The surface this nanobody covered lay on a PPC domain-containing protein from Oscillospiraceae. On one side ran a helix bearing Thr22, Leu25 and Glu26. Beside it, strands presented Tyr59, His103, Glu106 and Asn135, along with Lys80 and Lys83. Every complex was modelled, so both structures and binding outcomes were predictions rather than measurements.

The target sequence: MYYRRNGDIISVRLSIGEDIVTSLLELGEKENIGFAQVNGIGAVSRATVGFYNLEKGEYMPKTFDEPMEIVSLLGNMTRKDGKPYLHLHASFSGEDCNVVGGHLTEAIIGVTAEIFVNIIDGEMNRRVHPVTGINIFEI

The starting nanobody: QVQLQESGGGLVQAGGSLRLSCAASGSSSSFNLETWYRQAPGKQREWVATMSLSQFTAYASSVEGRFTLSRDNAKNTVYLQMNSLKPEDTAVYYCNLVIFHLDYWGQGTQVTVSS

Predicted starting complex, target first:
Amino acid sequence: MYYRRNGDIISVRLSIGEDIVTSLLELGEKENIGFAQVNGIGAVSRATVGFYNLEKGEYMPKTFDEPMEIVSLLGNMTRKDGKPYLHLHASFSGEDCNVVGGHLTEAIIGVTAEIFVNIIDGEMNRRVHPVTGINIFEI
Amino acid sequence: QVQLQESGGGLVQAGGSLRLSCAASGSSSSFNLETWYRQAPGKQREWVATMSLSQFTAYASSVEGRFTLSRDNAKNTVYLQMNSLKPEDTAVYYCNLVIFHLDYWGQGTQVTVSS
């Protein structure tokens, strides 16, 4: 992973075989990031996205083991229990330009990824929603 | 309910090795992420290493080249191999395991490295 900071923006380049989720968590630890917006594009060789089924109360992951374009990568970095908490959604397109996406748990780079981490001043903590059990912003 | 059991801590001389284990019970799912933290007396908790489901790894600069993460999905167990141990590696080591968006903490295991 290569990155540099210009003011409050960290520009990140990921190489073949690197994972978006693990790499951004590493960045969050190394740079002590308390609050940031994340966006990016690129290409993967493999991705796992999840869907939260409210009726079953469970996440439903799906893995795509094929080359795809990263059409969108959006989310944020916050803190929970004194560590980075990463919340990312992404969409991907295959050869026939059909789009799949959801909550991102894994994205293995197939060509490159170009990601901005926009630092927001201060720290955003997570708390557990008392009804849903979801980690929400602590306003 | 997921429960974590850390093991493999102890007393070792400088230059020695230990292998920490973090075993999960009460879940049928594989972990998405494995992260190790450590806390020395009177210091803040520090990040040590992270591993993804695909076993892509990242390490803190202080341990890179000396510590290695691995996992055994059949046992729901993750390992931190610690080689070339130094007195500054003395700490309580905590594992954090992620299943989807829920994360779980172990109670910690003591590692003591004597000079």

Numbering ran sequentially along each chain, with no antibody scheme. Each trial altered the working design, meaning the best binder up to that point. Throughout, substituted residues are the binder's and their contact partners are the target's.

## Trial 1: positions 58, 100 and 101

We began with alanine 58 to valine, phenylalanine 100 to tyrosine and histidine 101 to arginine. In CDR2, Ala58 had touched Glu26. In CDR3, Phe100 had rested on Tyr59, while His101 met His103 and hydrogen-bonded through its backbone to Asn135.

Predicted affinity was far higher, and this became the working design. In a shifted pose, Val58 added Thr22, and Tyr100 nestled among Tyr52, Tyr59, His103 and Ile134. Arg101 lay against His87, His103 and Ile134 and bonded more extensively to Asn135, despite the target's positive Arg126 nearby. Fuller packing on this aromatic patch probably helped, though no substitution could be credited alone.

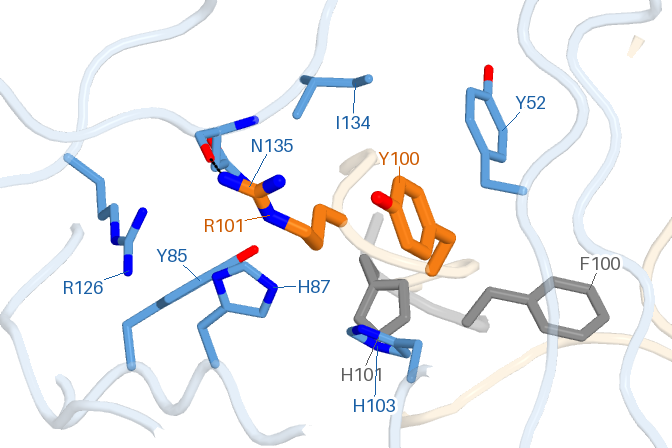
Histidine 101 to arginine and phenylalanine 100 to tyrosine, with old side chains gray, new ones orange, and target residues including Tyr52, His103 and Asn135 blue. The close-ups each come from a single predicted structure, whose polar contacts are dashed; some don't hold up in repeat predictions, and the text doesn't count them.

## Trial 2: positions 98 and 102

Next came valine 98 to leucine and leucine 102 to isoleucine, both in CDR3. Val98 had no consistent partner, and Leu102 touched Tyr52, Gly133 and Ile134.

The modelled interface improved greatly, and both were carried forward. Leu98 reached Tyr85, Ile102 kept its predecessor's partners, and the backbone of the binder's Tyr100 gained a hydrogen bond to His103. Leucine's extra reach plausibly buried more nonpolar surface.

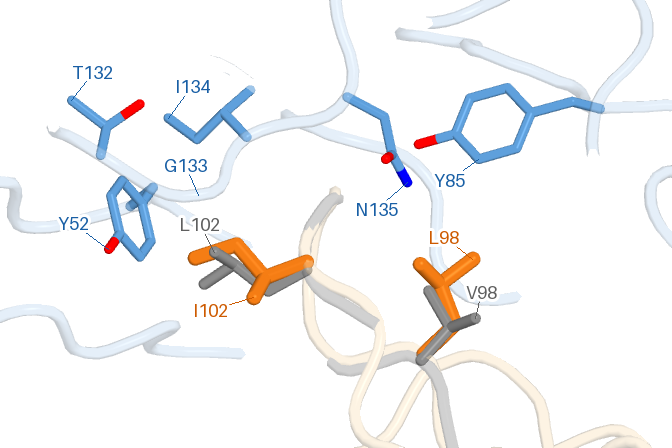
Leucine 102 to isoleucine and valine 98 to leucine, near the target's Tyr52, Tyr85 and Ile134.

## Trial 3: positions 30 and 100

Here the substitutions were serine 30 to arginine and tyrosine 100 to leucine. Ser30, in CDR1, touched Pro61, and Tyr100 occupied the aromatic patch.

The variant scored far below the working design. Arg30 found no stable partner, and Leu100 lost Ile134 and the backbone bond to His103. Leucine may have filled the patch less well than a flat ring.

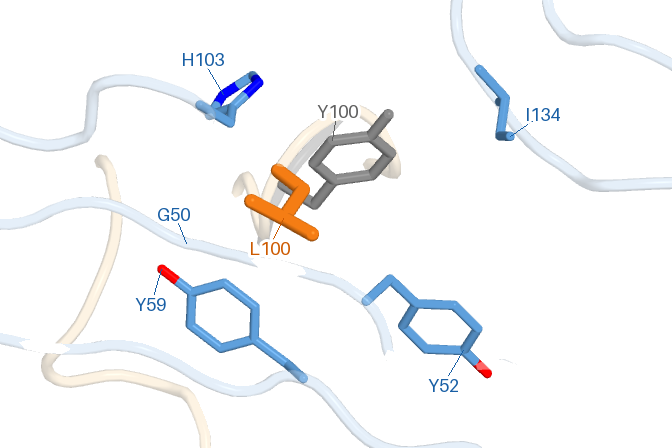
Tyrosine 100 to leucine, near the target's Tyr52, Tyr59, His103 and Ile134.

## Trial 4: positions 52, 100 and 101

This trial combined serine 52 to arginine, tyrosine 100 to phenylalanine and arginine 101 to serine. Ser52, in CDR2, only grazed Asp19 and Thr22, while Tyr100 and Arg101 shared His103 and Ile134.

Predicted affinity decreased sharply, and the pose moved. Arg52 formed a salt bridge with Asp19, but Phe100 left Tyr52 and Ile134 for a spot by Val49 and Gly50. Ser101 kept its backbone bonds to Asn135 but gave up arginine's packing partners for Tyr59. The new charge pair apparently could not offset the rearrangement.

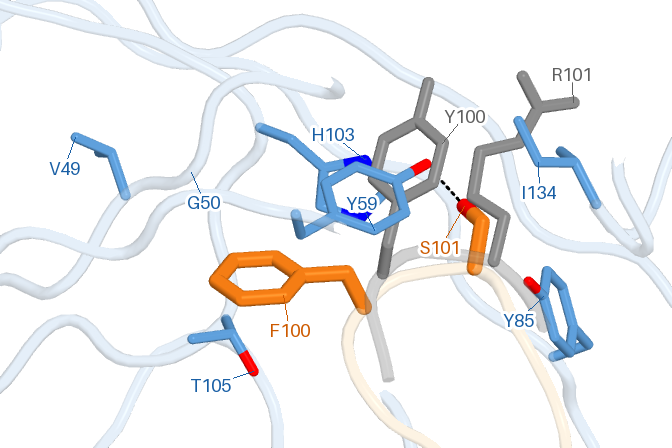
Arginine 101 to serine and tyrosine 100 to phenylalanine, near the target's Val49, Tyr59, His103 and Ile134.

## Trial 5: positions 54 and 100

Serine 54 to arginine was paired with tyrosine 100 to arginine. Ser54, in CDR2, had hydrogen-bonded to Glu106, and Tyr100 had spanned the aromatic patch.

The pair was predicted to diminish binding greatly. Arg54 made a salt bridge with Glu106 but approached the like-charged Arg46. Arg100 held only Tyr59, suggesting that a flexible, charged chain was a poor stand-in for the ring.

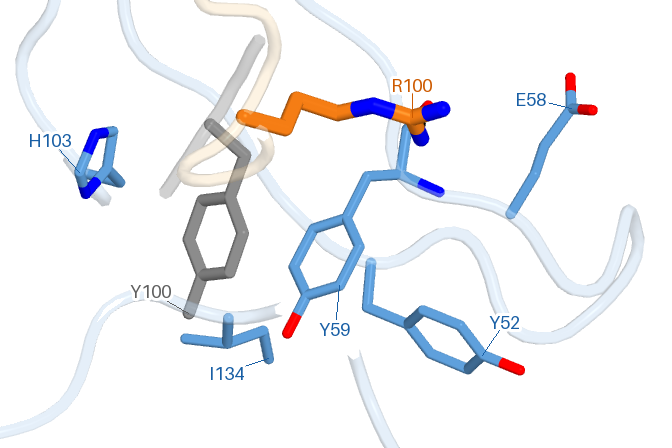
Tyrosine 100 to arginine, near the target's Tyr52, Tyr59, His103 and Ile134.

## Trial 6: positions 56 and 100

Then came phenylalanine 56 to tryptophan with tyrosine 100 to alanine. Phe56, in CDR2, covered Gly17, Glu18, Asp19, Thr22 and Ile108, while Tyr100 sat between Tyr52, Tyr59, His103 and Ile134.

The modelled interface deteriorated badly. Trp56 lay along the helix at Thr22 and Glu26, and Ala100 reached only Tyr59. A lone methyl group presumably left much of the patch empty.

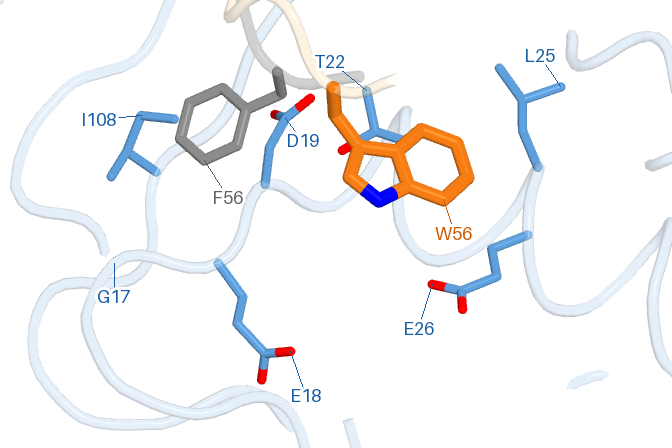
Phenylalanine 56 to tryptophan, near the target's Asp19, Thr22, Glu26 and Ile108.

## Trial 7: positions 52 and 53

Two CDR2 neighbors changed: serine 52 to tyrosine and leucine 53 to glutamate. Ser52 had skimmed Asp19 and Thr22, and Leu53 had leaned on Thr105 and Glu106.

Predicted affinity was far lower. No reliable pose emerged, so the new contacts were unknown. Crowding by tyrosine, or repulsion between the new glutamate and the target's Glu106, remained conjectures.

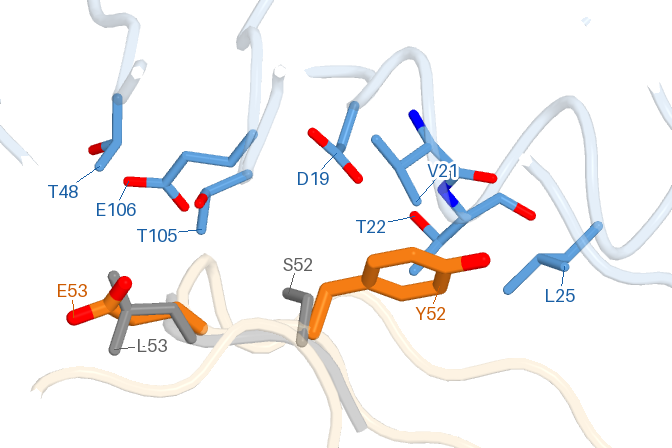
Leucine 53 to glutamate and serine 52 to tyrosine, laid onto the earlier pose near the target's Asp19, Thr22 and Glu106.

## Trial 8: positions 56 and 100

Phenylalanine 56 to leucine accompanied tyrosine 100 to threonine. The first ring had covered the stretch around Asp19, and the second the aromatic patch.

This design scored far below the working one. The pose shifted, Leu56 kept only Asp19, and Thr100 just brushed Tyr59. Once again, vacating the patch was a likely cost.

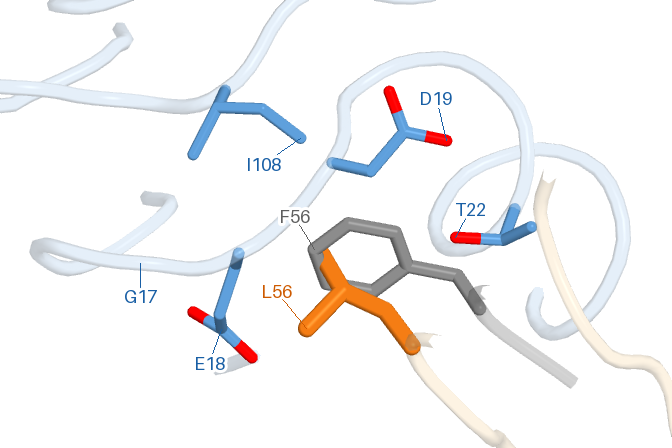
Phenylalanine 56 to leucine, near the target's Gly17, Asp19, Thr22 and Ile108.

## Trial 9: positions 30 and 52

The substitutions were serine 30 to leucine and serine 52 to threonine. Ser30 touched Pro61, and Ser52 lightly met Asp19 and Thr22.

Predicted affinity was essentially unchanged, and the working design stayed. Leu30 still touched Pro61, and Thr52 remained in marginal contact, so the extra bulk seemed to find little to do.

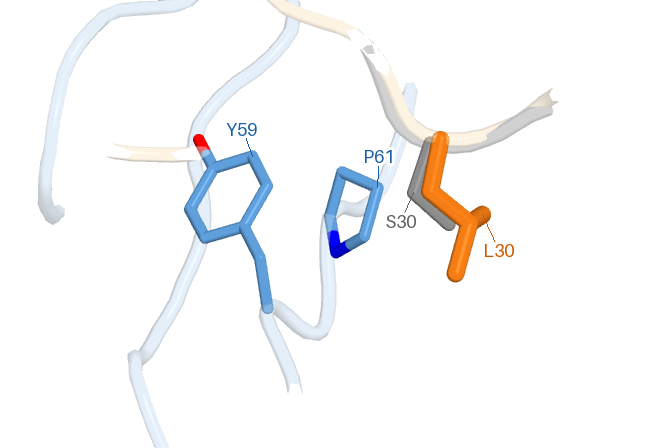
Serine 30 to leucine, near the target's Tyr59 and Pro61.

## Trial 10: positions 52 and 56

Serine 52 to arginine came with phenylalanine 56 to tyrosine. Both old residues faced Asp19 and Thr22, with Phe56 also reaching Gly17, Glu18 and Ile108.

Predicted affinity fell steeply. In an altered pose, Arg52 paired with Asp19 and hydrogen-bonded to Thr22 and the Thr105 backbone, while Tyr56 lay on Thr22, Leu25 and Glu26. These contacts did not explain the loss, although both Arg52 variants had shifted, hinting at limited room.

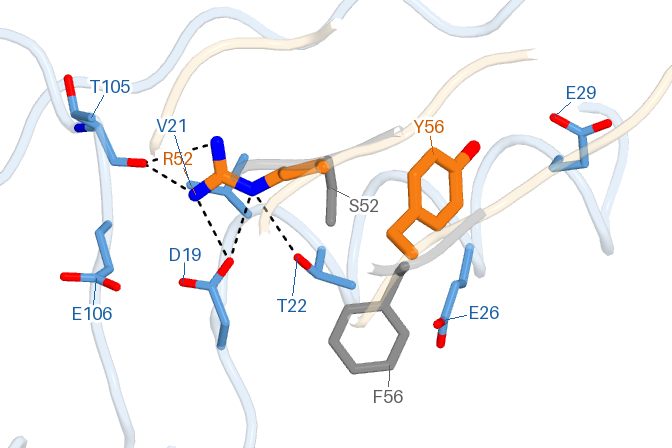
Phenylalanine 56 to tyrosine and serine 52 to arginine, with the old binder laid onto the new pose near the target's Asp19, Thr22 and Glu26.

## Trial 11: positions 101 and 102

In CDR3 came arginine 101 to methionine and isoleucine 102 to threonine. Arg101 lay on His87, His103 and Ile134 and bonded to Asn135. Ile102 touched Tyr52, Gly133 and Ile134.

The variant scored level with the working design and was not adopted. Met101 preserved the packing and its own backbone bonds to Asn135, while Thr102 traded packing for a hydrogen bond to the Gly133 backbone. Length therefore seemed more important than charge at 101.

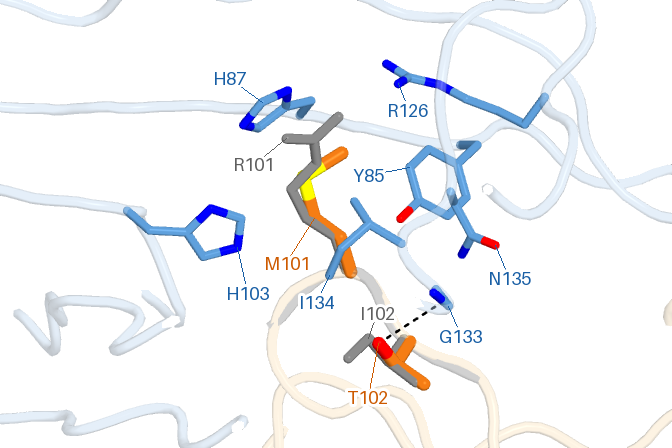
Arginine 101 to methionine and isoleucine 102 to threonine, near the target's His87, His103, Gly133 and Asn135.

## Trial 12: positions 30, 53 and 100

This trial brought serine 30 to leucine, leucine 53 to glycine and tyrosine 100 to arginine. Ser30 had touched Pro61, Leu53 had met Thr105 and Glu106, and Tyr100 had filled the aromatic patch.

The modelled interface deteriorated severely. Leu30 had no lasting partner, Gly53 scarcely reached Glu106, and Arg100 missed Tyr52 and Ile134. Since Leu30 had been tolerated before, lost packing at 53 or 100 was the likelier cause.

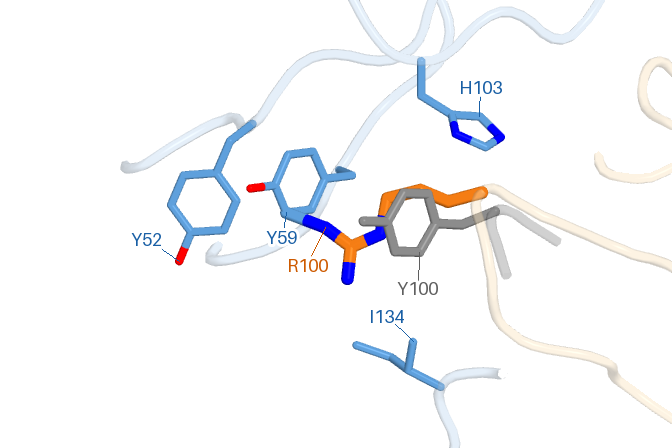
Tyrosine 100 to arginine, beside the target's Tyr52, Tyr59, His103 and Ile134.

## Trial 13: positions 54 and 56

Serine 54 to arginine was joined by phenylalanine 56 to alanine. Ser54 had bonded to Glu106, and Phe56 had covered the area around Asp19 and Thr22.

Predicted affinity was lower. Arg54 touched Arg46, Glu106 and Ile108 without forming a salt bridge, and Ala56 retained only Thr22. Exchanging a hydrogen bond for a like-charged neighbor may have hurt.

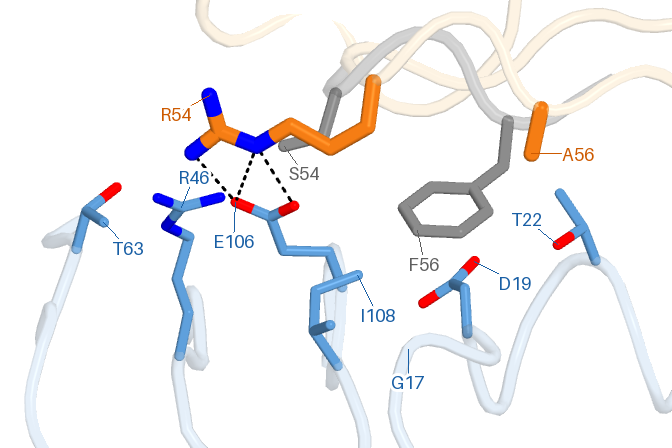
Serine 54 to arginine and phenylalanine 56 to alanine, near the target's Thr22, Arg46 and Glu106.

## Trial 14: positions 32 and 103

Next were asparagine 32 to arginine and aspartate 103 to proline. Asn32, in CDR1, hydrogen-bonded to His103 and Thr105. Asp103, in CDR3, formed a salt bridge with Lys80 and a hydrogen bond with Asn135.

Together they were predicted to diminish binding drastically. Arg32 settled on nothing, Pro103 merely touched Asn135, and the binder's Arg101 lost a backbone bond to that residue. Proline, lacking both charge and a backbone NH, probably disrupted this polar network.

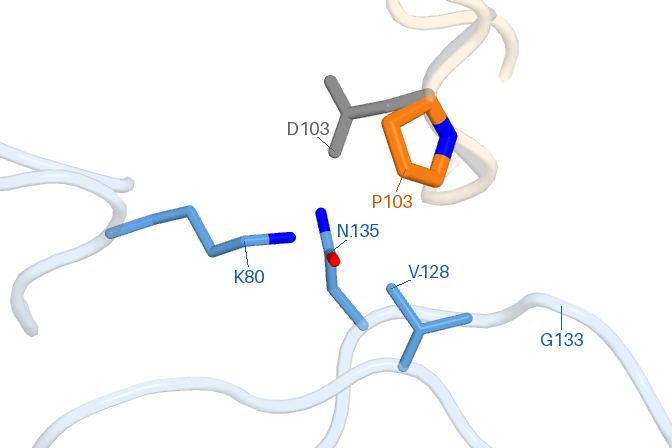
Aspartate 103 to proline, near the target's Lys80 and Asn135.

## Trial 15: positions 33 and 56

Leucine 33 to glutamine came with phenylalanine 56 to glycine. Leu33, in CDR1, rested on Leu25, and Phe56 on Gly17, Glu18, Asp19, Thr22 and Ile108.

Predicted affinity increased, giving a new working design. Gln33 hydrogen-bonded to Lys83, while Gly56 hardly met Thr22. Elsewhere in the binder, Phe31 gained Thr48 and Pro61, Trp47 made a backbone bond with Asp81, and Asn32 lost its hydrogen bonds. A polar partner for lysine, or a more flexible CDR2, may have allowed a better fit. The result also suggested that losing Phe56 or the Asn32 bonds had not by itself caused the earlier declines.

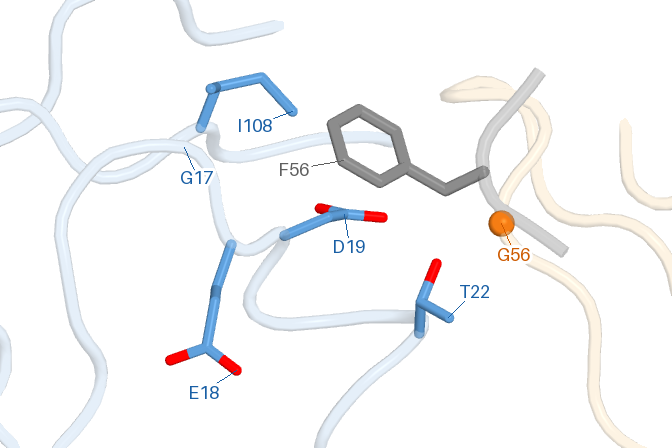
Phenylalanine 56 to glycine, near the target's Gly17, Asp19, Thr22 and Ile108.

## Trial 16: positions 31 and 55

Phenylalanine 31 to valine was paired with glutamine 55 to glycine. Phe31, in CDR1, touched Thr48 and Pro61, whereas Gln55, in CDR2, had no regular partner.

Predicted affinity held steady, and the working design was retained. Neither new residue engaged the target consistently, which suggested that the Phe31 contacts were dispensable.

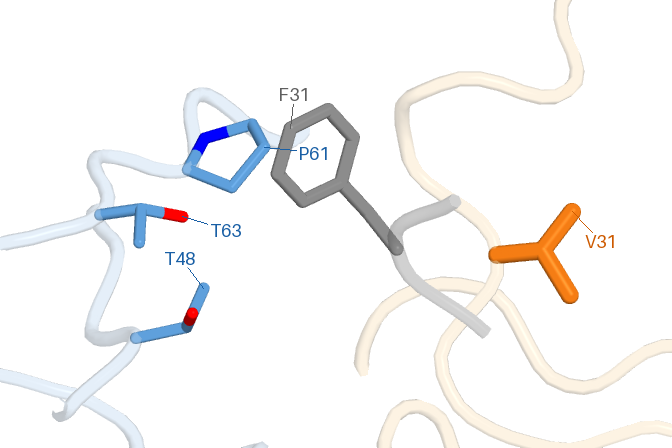
Phenylalanine 31 to valine, near the target's Thr48, Pro61 and Thr63.

## The resulting design

The best design came from trial 15, carrying Gln33, Gly56, Val58, Leu98, Tyr100, Arg101 and Ile102. Its interface was confidently modelled, and its predicted affinity was far higher than at the start.

Its sequence: QVQLQESGGGLVQAGGSLRLSCAASGSSSSFNQETWYRQAPGKQREWVATMSLSQGTVYASSVEGRFTLSRDNAKNTVYLQMNSLKPEDTAVYYCNLLIYRIDYWGQGTQVTVSS

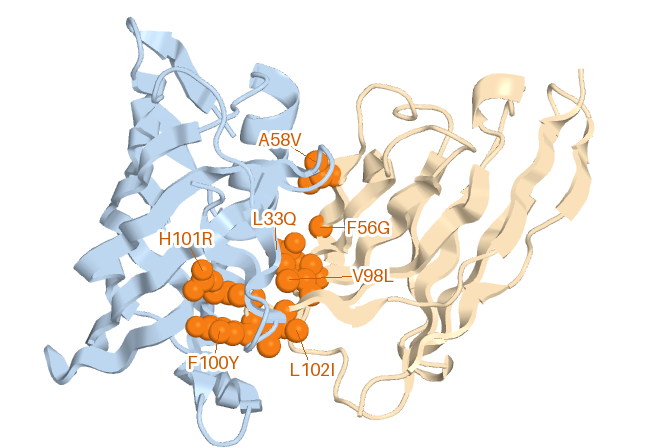
The final complex, with the target pale blue, the binder pale orange, and side chains that differ from the start as orange spheres.

So what did this target want? The predictions favored a CDR3 fitted closely to the strands. They preferred tyrosine at binder position 100, among the target's Tyr52, Tyr59, His103 and Ile134. Every variant replacing it scored far lower, though always alongside other substitutions. They also favored leucine at 98 against Tyr85, a long side chain at 101 with its backbone bonded to Asn135, and aspartate at 103 facing Lys80. Position 102 accepted isoleucine or threonine.

Beyond CDR3, the predictions favored small residues at binder positions 52 and 54, hydrophobic ones at 53 and 58, and glutamine at 33, facing the target's Lys83, together with glycine at 56. They argued against bulk at 52, arginine at 54 beside the target's Arg46, proline at 103, and relying on a new salt bridge to make up for lost packing.